Scientist: What surface does this nanobody cover on the tRNA 2-thiocytidine biosynthesis protein TtcA from a Clostridiaceae bacterium? Both chains are numbered sequentially, with no antibody scheme.

The target: MISHGDRIAVGVSGGKDSQLLLMALSELRKFLPVKFELIGITVALGFESFDVNKLLKFYNNLDEDYHIEDTQISRVVFEVRKEKNPCSLCANMKRGAFYQAAKSLGCNKAAFAHHMDDVIETLIMSLLYEGRIHTFSPVTYLDRRDITLIRPMIYTEEKMVSACVKALGLEAIKSGCPVDGNTKRQNVKELLALLMKENKHLKANLFGAVQRSDIKGWKMKNQGEPL

The starting nanobody: QVQLVESGGGLVQAGGSLRLSCAASGATFSTMNMTWFRQAPGKEREFVAAVYAVGGGTTYLPSVKGRFTISRDNAKNTVYLQMSSLKPEDTAVYYCGGLANPNSFSRRKADYWGQGTQVTVSS

The two are predicted to dock like this:
Amino acid sequence: MISHGDRIAVGVSGGKDSQLLLMALSELRKFLPVKFELIGITVALGFESFDVNKLLKFYNNLDEDYHIEDTQISRVVFEVRKEKNPCSLCANMKRGAFYQAAKSLGCNKAAFAHHMDDVIETLIMSLLYEGRIHTFSPVTYLDRRDITLIRPMIYTEEKMVSACVKALGLEAIKSGCPVDGNTKRQNVKELLALLMKENKHLKANLFGAVQRSDIKGWKMKNQGEPL
Amino acid sequence: QVQLVESGGGLVQAGGSLRLSCAASGATFSTMNMTWFRQAPGKEREFVAAVYAVGGGTTYLPSVKGRFTISRDNAKNTVYLQMSSLKPEDTAVYYCGGLANPNSFSRRKADYWGQGTQVTVSS
Repeated sequence: MISHGDRIAVGVSGGKDSQLLLMALSELRKFLPVKFELIGITVALGFESFDVNKLLKFYNNLDEDYHIEDTQISRVVFEVRKEKNPCSLCANMKRGAFYQAAKSLGCNKAAFAHHMDDVIETLIMSLLYEGRIHTFSPVTYLDRRDITLIRPMIYTEEKMVSACVKALGLEAIKSGCPVDGNTKRQNVKELLALLMKENKHLKANLFGAVQRSDIKGWKMKNQGEPL
Repeated sequence: QVQLVESGGGLVQAGGSLRLSCAASGATFSTMNMTWFRQAPGKEREFVAAVYAVGGGTTYLPSVKGRFTISRDNAKNTVYLQMSSLKPEDTAVYYCGGLANPNSFSRRKADYWGQGTQVTVSS
């Protein structure tokens, strides 16, 4: 995922997982034989209740380069357009602002804090709500943006991520969004918890199915097979 | 037009101390992340220390941590670098840098640069 000379934009949303990702990459840089640069990028959606000072404290304690991209996305989504599906539009605009900032800062890679449970949950959400087979992949080249997206924690279970977060004392920084939270993802989490009562191996089976599948970016290349 | 002017450089014996100052004009100093860099002859410019606009936190190049102290006085629009236990390898031109956006920080870049002040540490 990481090569010598990379400049990696780390998506820091204020959530504990994204904080952990930047901390983990900062520590990994000390041990790896390759040299790479990090910059934390937060897209500020424009909510007045967003605690930018808490975010700045996190960044300043970590001793890494950072950029907080101020936007008016919250106003566009909730006041101007008044979308029925504000989270989808918000997410699209946030990603666009993130990649634009990353490119302007000279980054060739972007890193997000998605983990194993996110893969499973996204697969189930895609099946149930979109009727398609889709989930996050470990590495994705975004040719229109000329940036490679990596997900360094994608093989890590959420419970391990949560344990690290607790051990490090990380606290989430609230986005200020009035619709904070994805109800579809929460519904899928609850469904999976119910099904786990019937089958303790459910998540391992689902993740294994993703790894063995033809979903783009997952199946290891057999001789001559493209990604 | 933003101007940064360094002062306080000079010749000092090893083990000695100097205090560098950087006076800012033409900008809102209190919202700037302030940085010191240095460049020794034949070497690339390197980060030395920074003081953040928000929260007043500081960060240092590992080789100077414990010996150098960066501080700011927003009333005087001035950033300082107190250097102690100076070594010959600290000999360099020291530059003051400013980052106008308090929400951004870089150890490699600045929006505004001073002209530099020479620090020479004799053995």

Colleague: It covers strands, neighbouring helices and an acidic loop, mainly using CDR2 and CDR3. Every structure and outcome here is a computed view of the interface, not a laboratory measurement.

Scientist: How does N103→Y + S104→H, in the binder's CDR3, change binding?

Colleague: It boosts predicted binding and becomes the working design. Y103 loses asparagine's hydrogen bond to target D70 but keeps the backbone pairing with I68 and reaches V52 and L56. H104, like serine, hydrogen-bonds to target H67. Covering hydrophobic surface probably helps, though neither change is isolated.

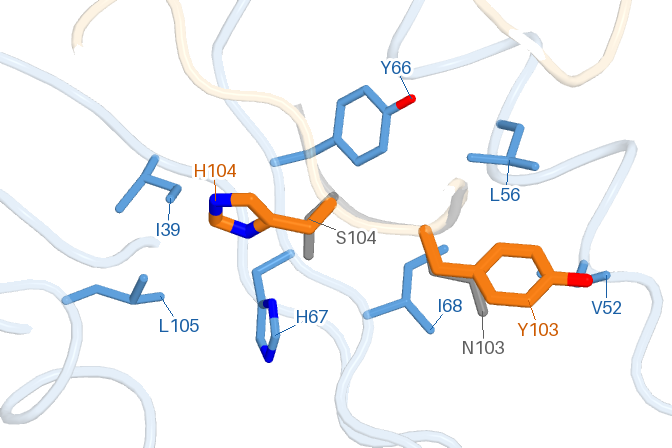
N103→Y + S104→H near target V52, L56, H67 and I68, with old side chains gray, new ones orange and target residues blue. Dashes in these pictures mark polar contacts in a single prediction; the description keeps to bonds found in a majority of the models.

Scientist: Would Y103→R + F105→I + R107→N be a gain or a loss?

Colleague: A large predicted loss, with no reliable placement of the binder. It replaces the rings lying against target L56 and Y66, plus the charge paired with D65. Any of these could matter.

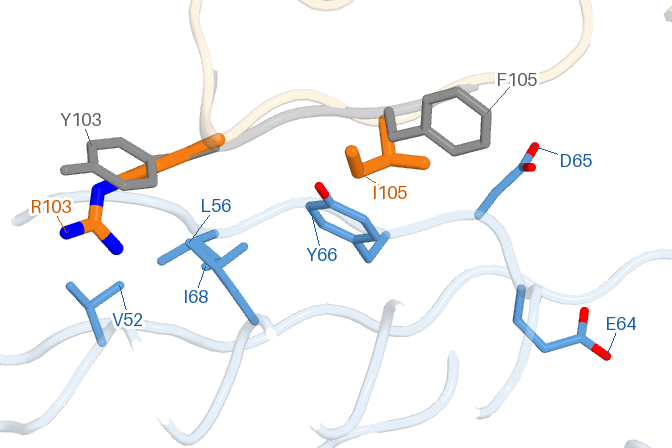
Y103→R + F105→I laid onto the earlier design's pose, near target V52, L56, Y66 and I68.

Scientist: Tell me if S106→Y compromises binding.

Colleague: It doesn't; it greatly strengthens modelled binding and is carried forward. Serine only grazes target D65, whereas tyrosine rests against target I39 and L105 and hydrogen-bonds to H67. A large ring with a polar tip seems to suit this partly hydrophobic patch.

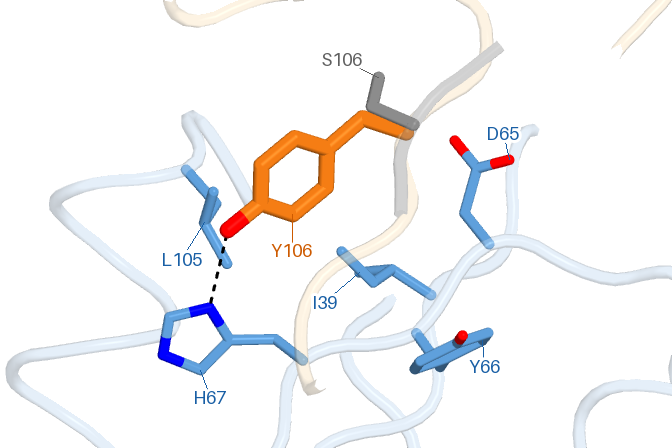
S106→Y near target I39, H67 and L105.

Scientist: Is H104→R + Y106→L + R107→H favourable?

Colleague: No, it is predicted to be very unfavourable, and the binder's position becomes uncertain. The replaced residues engage target H67, the I39 patch, and acidic D63 and D65, so several supports may fail together.

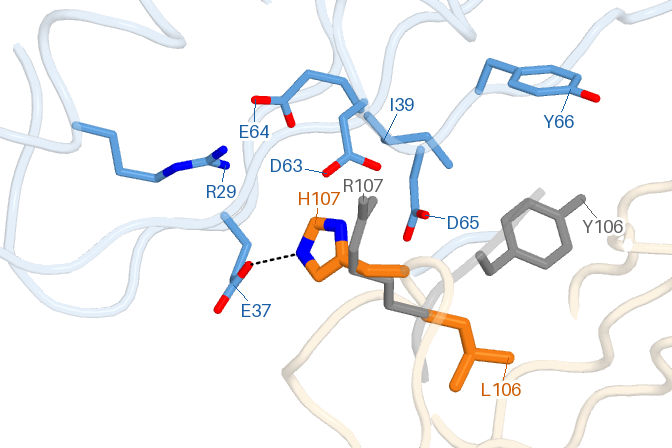
Y106→L + R107→H near target I39, D63 and D65.

Scientist: Does F105→H improve binding, or is it a liability?

Colleague: It's a major liability in the prediction. Both residues lie against target Y66 and pair with its backbone, so the contacts don't explain the drop. Perhaps the smaller, more polar ring buries less favourably.

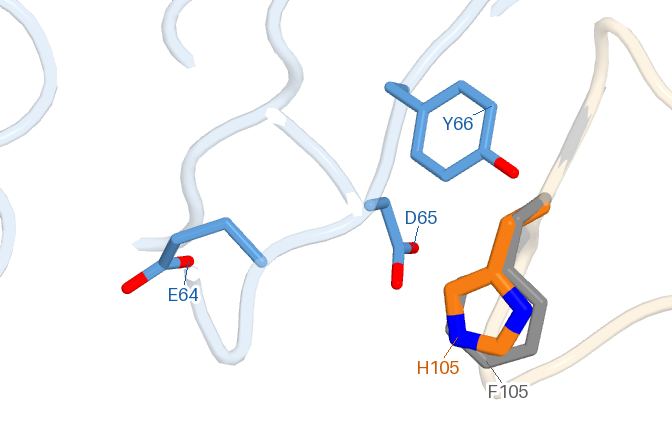
F105→H near target E64, D65 and Y66.

Scientist: What does P102→Y + Y103→V + F105→P do to binding?

Colleague: It sharply erodes predicted binding, leaving no dependable pose. The original residues make backbone hydrogen bonds to target Y66 and I68. Proline at 105 lacks an amide hydrogen and could break that pairing, though the other changes may contribute.

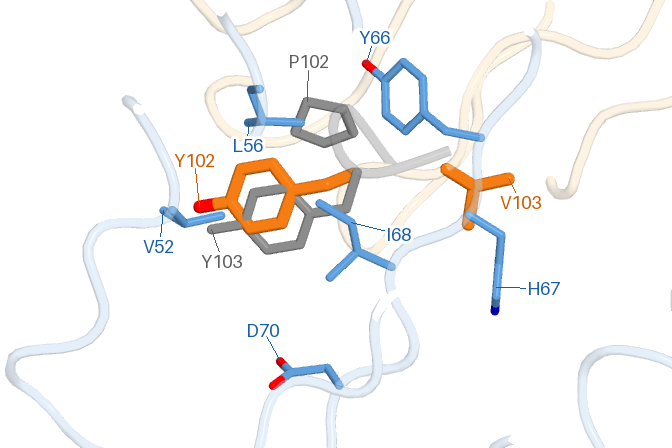
P102→Y + Y103→V near target L56, Y66 and I68.

Scientist: Is N33→Y + F105→M + R108→K a gain or a loss?

Colleague: A heavy computed loss, without a trustworthy arrangement of the complex. In the working design, N33 in CDR1 hydrogen-bonds to target Y66, F105 leans on that same residue, and R108 forms a salt bridge with target E37. Their effects can't be separated.

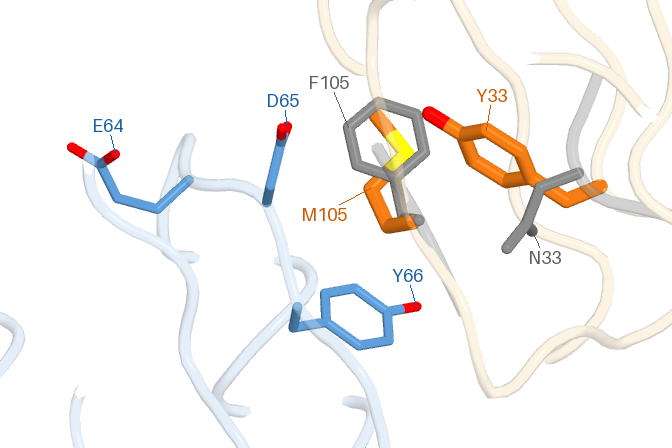
N33→Y + F105→M near target E64, D65 and Y66.

Scientist: Does T59→D, in CDR2, compromise binding?

Colleague: Yes, predicted binding is compromised. Threonine hydrogen-bonds to target D63, whereas aspartate puts a negative charge beside it, probably causing repulsion. Binder R107 also loses its salt bridge to D63.

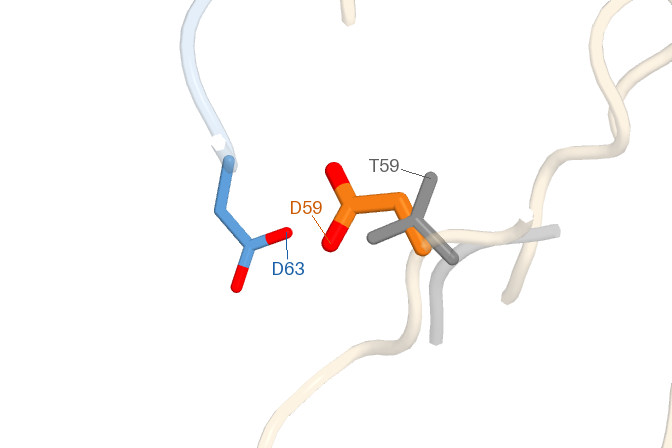
T59→D beside target D63.

Scientist: Could you say whether M34→W + Y106→T is favourable?

Colleague: It is strongly unfavourable, as modelled. Neither residue at CDR1 position 34 steadily touches the target. T106 hydrogen-bonds to target D65 but gives up tyrosine's contacts with I39, L105 and H67. That is a plausible cause, although tryptophan might also disturb the nanobody's core.

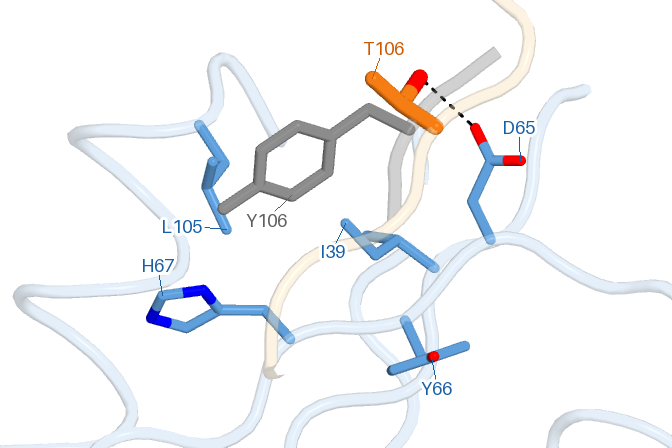
Y106→T near target I39, D65, H67 and L105.

Scientist: Is Y52→K, in CDR2, an improvement or a liability?

Colleague: Neither; it's about neutral in the prediction. Tyrosine sits against target N60, while lysine merely brushes N60 and its surroundings, suggesting that the ring's packing is dispensable.

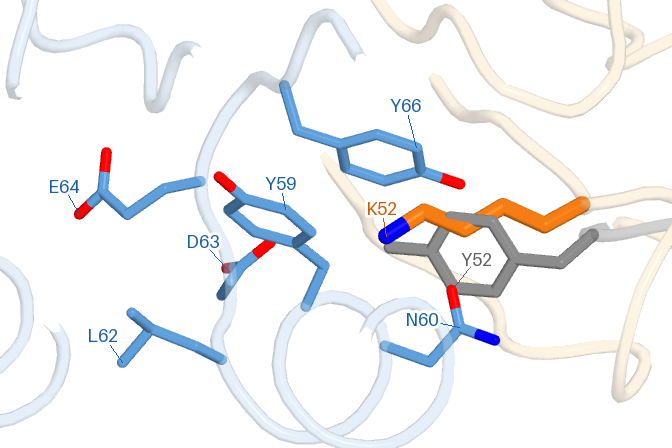
Y52→K near target Y59, N60, L62 and Y66.

Scientist: How does T59→N change binding?

Colleague: It leaves expected binding about as is. Asparagine touches target D63 without threonine's hydrogen bond, and binder R107 again loses its bridge to D63. Since those losses are tolerated here, aspartate's charge looks like the earlier problem. The working design keeps Y52 and T59.

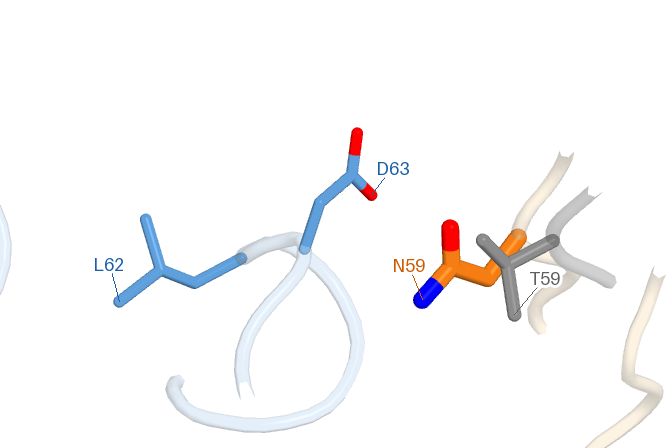
T59→N beside target L62 and D63.

Scientist: Would Y52→K + V54→I + G57→S be a gain or a loss?

Colleague: A predicted gain, and all three CDR2 changes enter the working design. K52 hydrogen-bonds to target N60, I54 keeps valine's contact with target L56, and S57 settles against N60 where glycine makes no steady contact. Lysine alone is neutral, so the benefit presumably needs one or both companions.

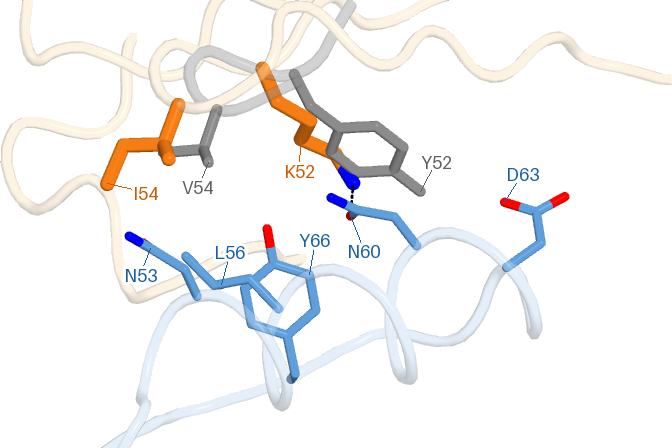
Y52→K + V54→I near target L56 and N60.

Scientist: Tell me if R107→K compromises binding.

Colleague: No, modelled binding is essentially intact. Lysine keeps the salt bridge to target D63 and the backbone-mediated hydrogen bonds along that loop, losing the bridge to D65. Either positive side chain seems adequate, and R107 stays.

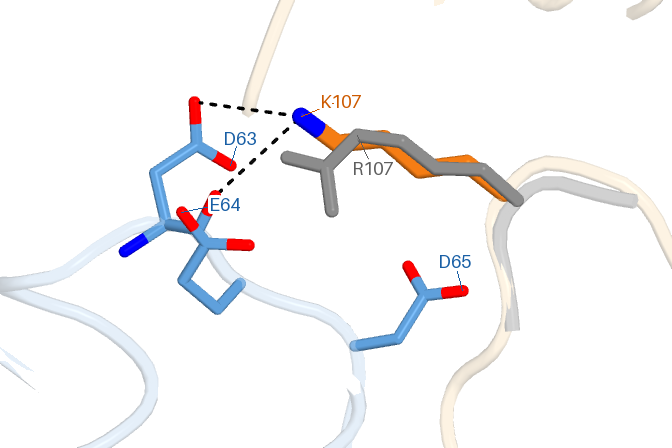
R107→K near target D63, E64 and D65.

Scientist: Is P102→L + Y103→P + R108→Y a favourable combination?

Colleague: No, the prediction is far worse and settles on no convincing pose. Proline at 103 could disrupt backbone pairing with target I68, and tyrosine at 108 cannot replace the salt bridge to target E37. Binder P102 makes only light contact, but its replacement may matter too.

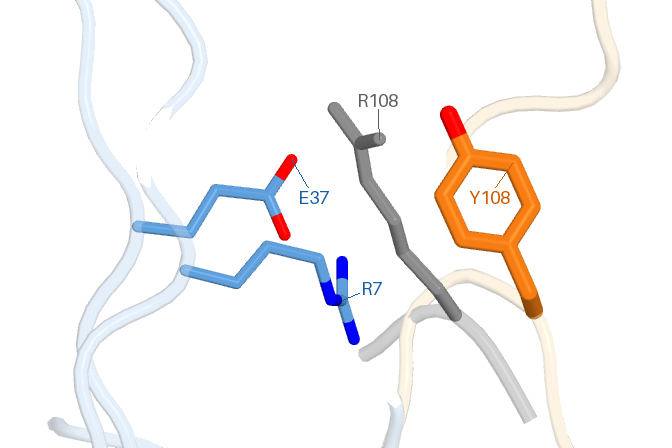
R108→Y laid onto the earlier design's pose, near target R7 and E37.

Scientist: Does N33→I + S57→A + P102→L improve binding, or is it a liability?

Colleague: It's a severe predicted liability. Position 33 still skims target Y66, 57 still meets N60, and 102 still grazes L56 and Y66. Binder I54 loses contact with L56, which hardly explains so large a drop. Removing proline might loosen CDR3.

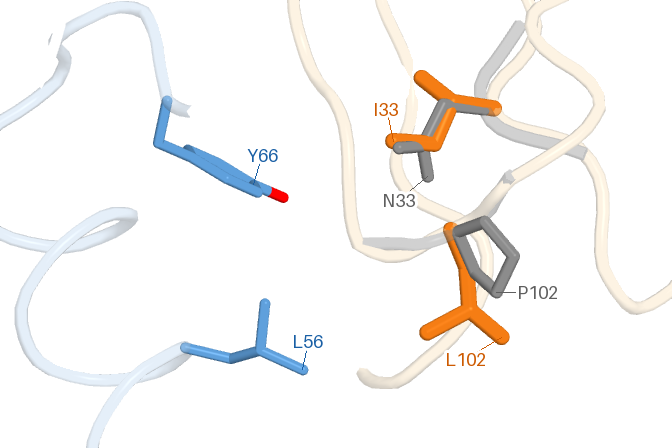
N33→I + P102→L near target L56 and Y66.

Scientist: What does S57→N + Y103→D do to binding?

Colleague: It erodes computed binding, although N57 stays against target N60 and adds a hydrogen bond to N61. D103 retains the backbone pairing with target I68 but leaves V52 and L56 and brings its charge near D70. Lost hydrophobic cover and repulsion probably outweigh the added bonding.

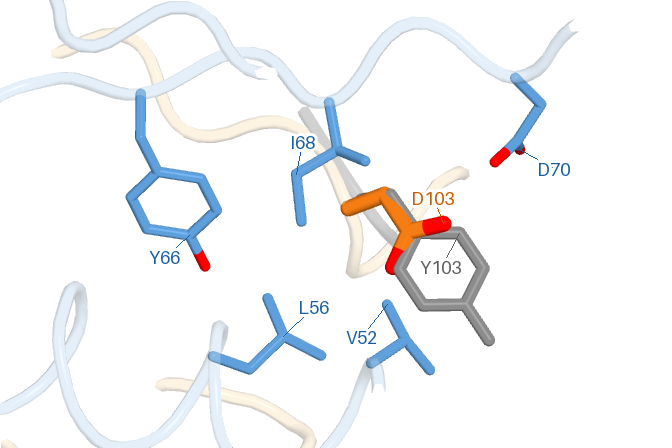
Y103→D near target V52, L56, I68 and D70.

Scientist: Would K52→F be a gain or a loss?

Colleague: A predicted loss. Phenylalanine lies against target N60 and Y66 but cannot make lysine's hydrogen bond, and binder S57 loses touch with N60. Tyrosine and lysine fare alike in the earlier background, so a polar tip may matter more than charge.

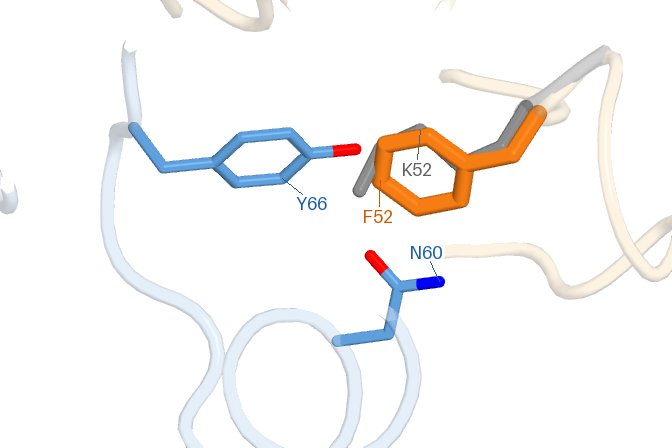
K52→F near target N60 and Y66.

Scientist: Which design comes out best overall?

Colleague: The one carrying Y52→K + V54→I + G57→S + N103→Y + S104→H + S106→Y. It is predicted to bind far better than the start, with a confidently modelled interface.

Its sequence: QVQLVESGGGLVQAGGSLRLSCAASGATFSTMNMTWFRQAPGKEREFVAAVKAIGGSTTYLPSVKGRFTISRDNAKNTVYLQMSSLKPEDTAVYYCGGLANPYHFYRRKADYWGQGTQVTVSS

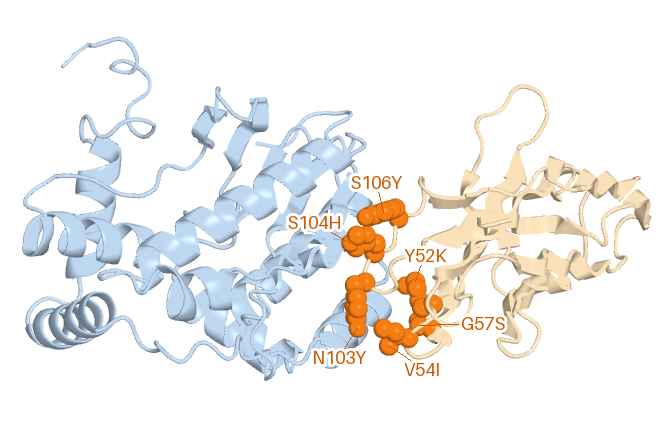
The whole final complex, with the target pale blue, the binder pale orange and side chains that differ from the start as orange spheres.

Scientist: What does this target want from a binder?

Colleague: The predictions favour a CDR3 whose backbone at 103 and 105 pairs with the target strand at I68 and Y66, with aromatic side chains covering the surface alongside. Single changes give the clearest support to binder Y106, against target I39 and L105, and binder F105, against target Y66. Binder Y103 and H104, covering target V52, L56 and H67, improve the prediction as a pair.

Positive residues complement the acidic spots: arginine or lysine at 107 for the target's D63 loop, and R108 for target E37, though R108 is never changed alone. In CDR2, the favoured combination puts polar K52 and S57 around target N60, hydrophobic I54 on L56, and an uncharged polar residue at 59.

The predictions argue against negative charges beside target D63 or D70, histidine at binder 105 and phenylalanine at binder 52. Shrinking Y106, replacing P102 or putting proline into the paired strand also looks risky, although the evidence on prolines comes only from combined changes.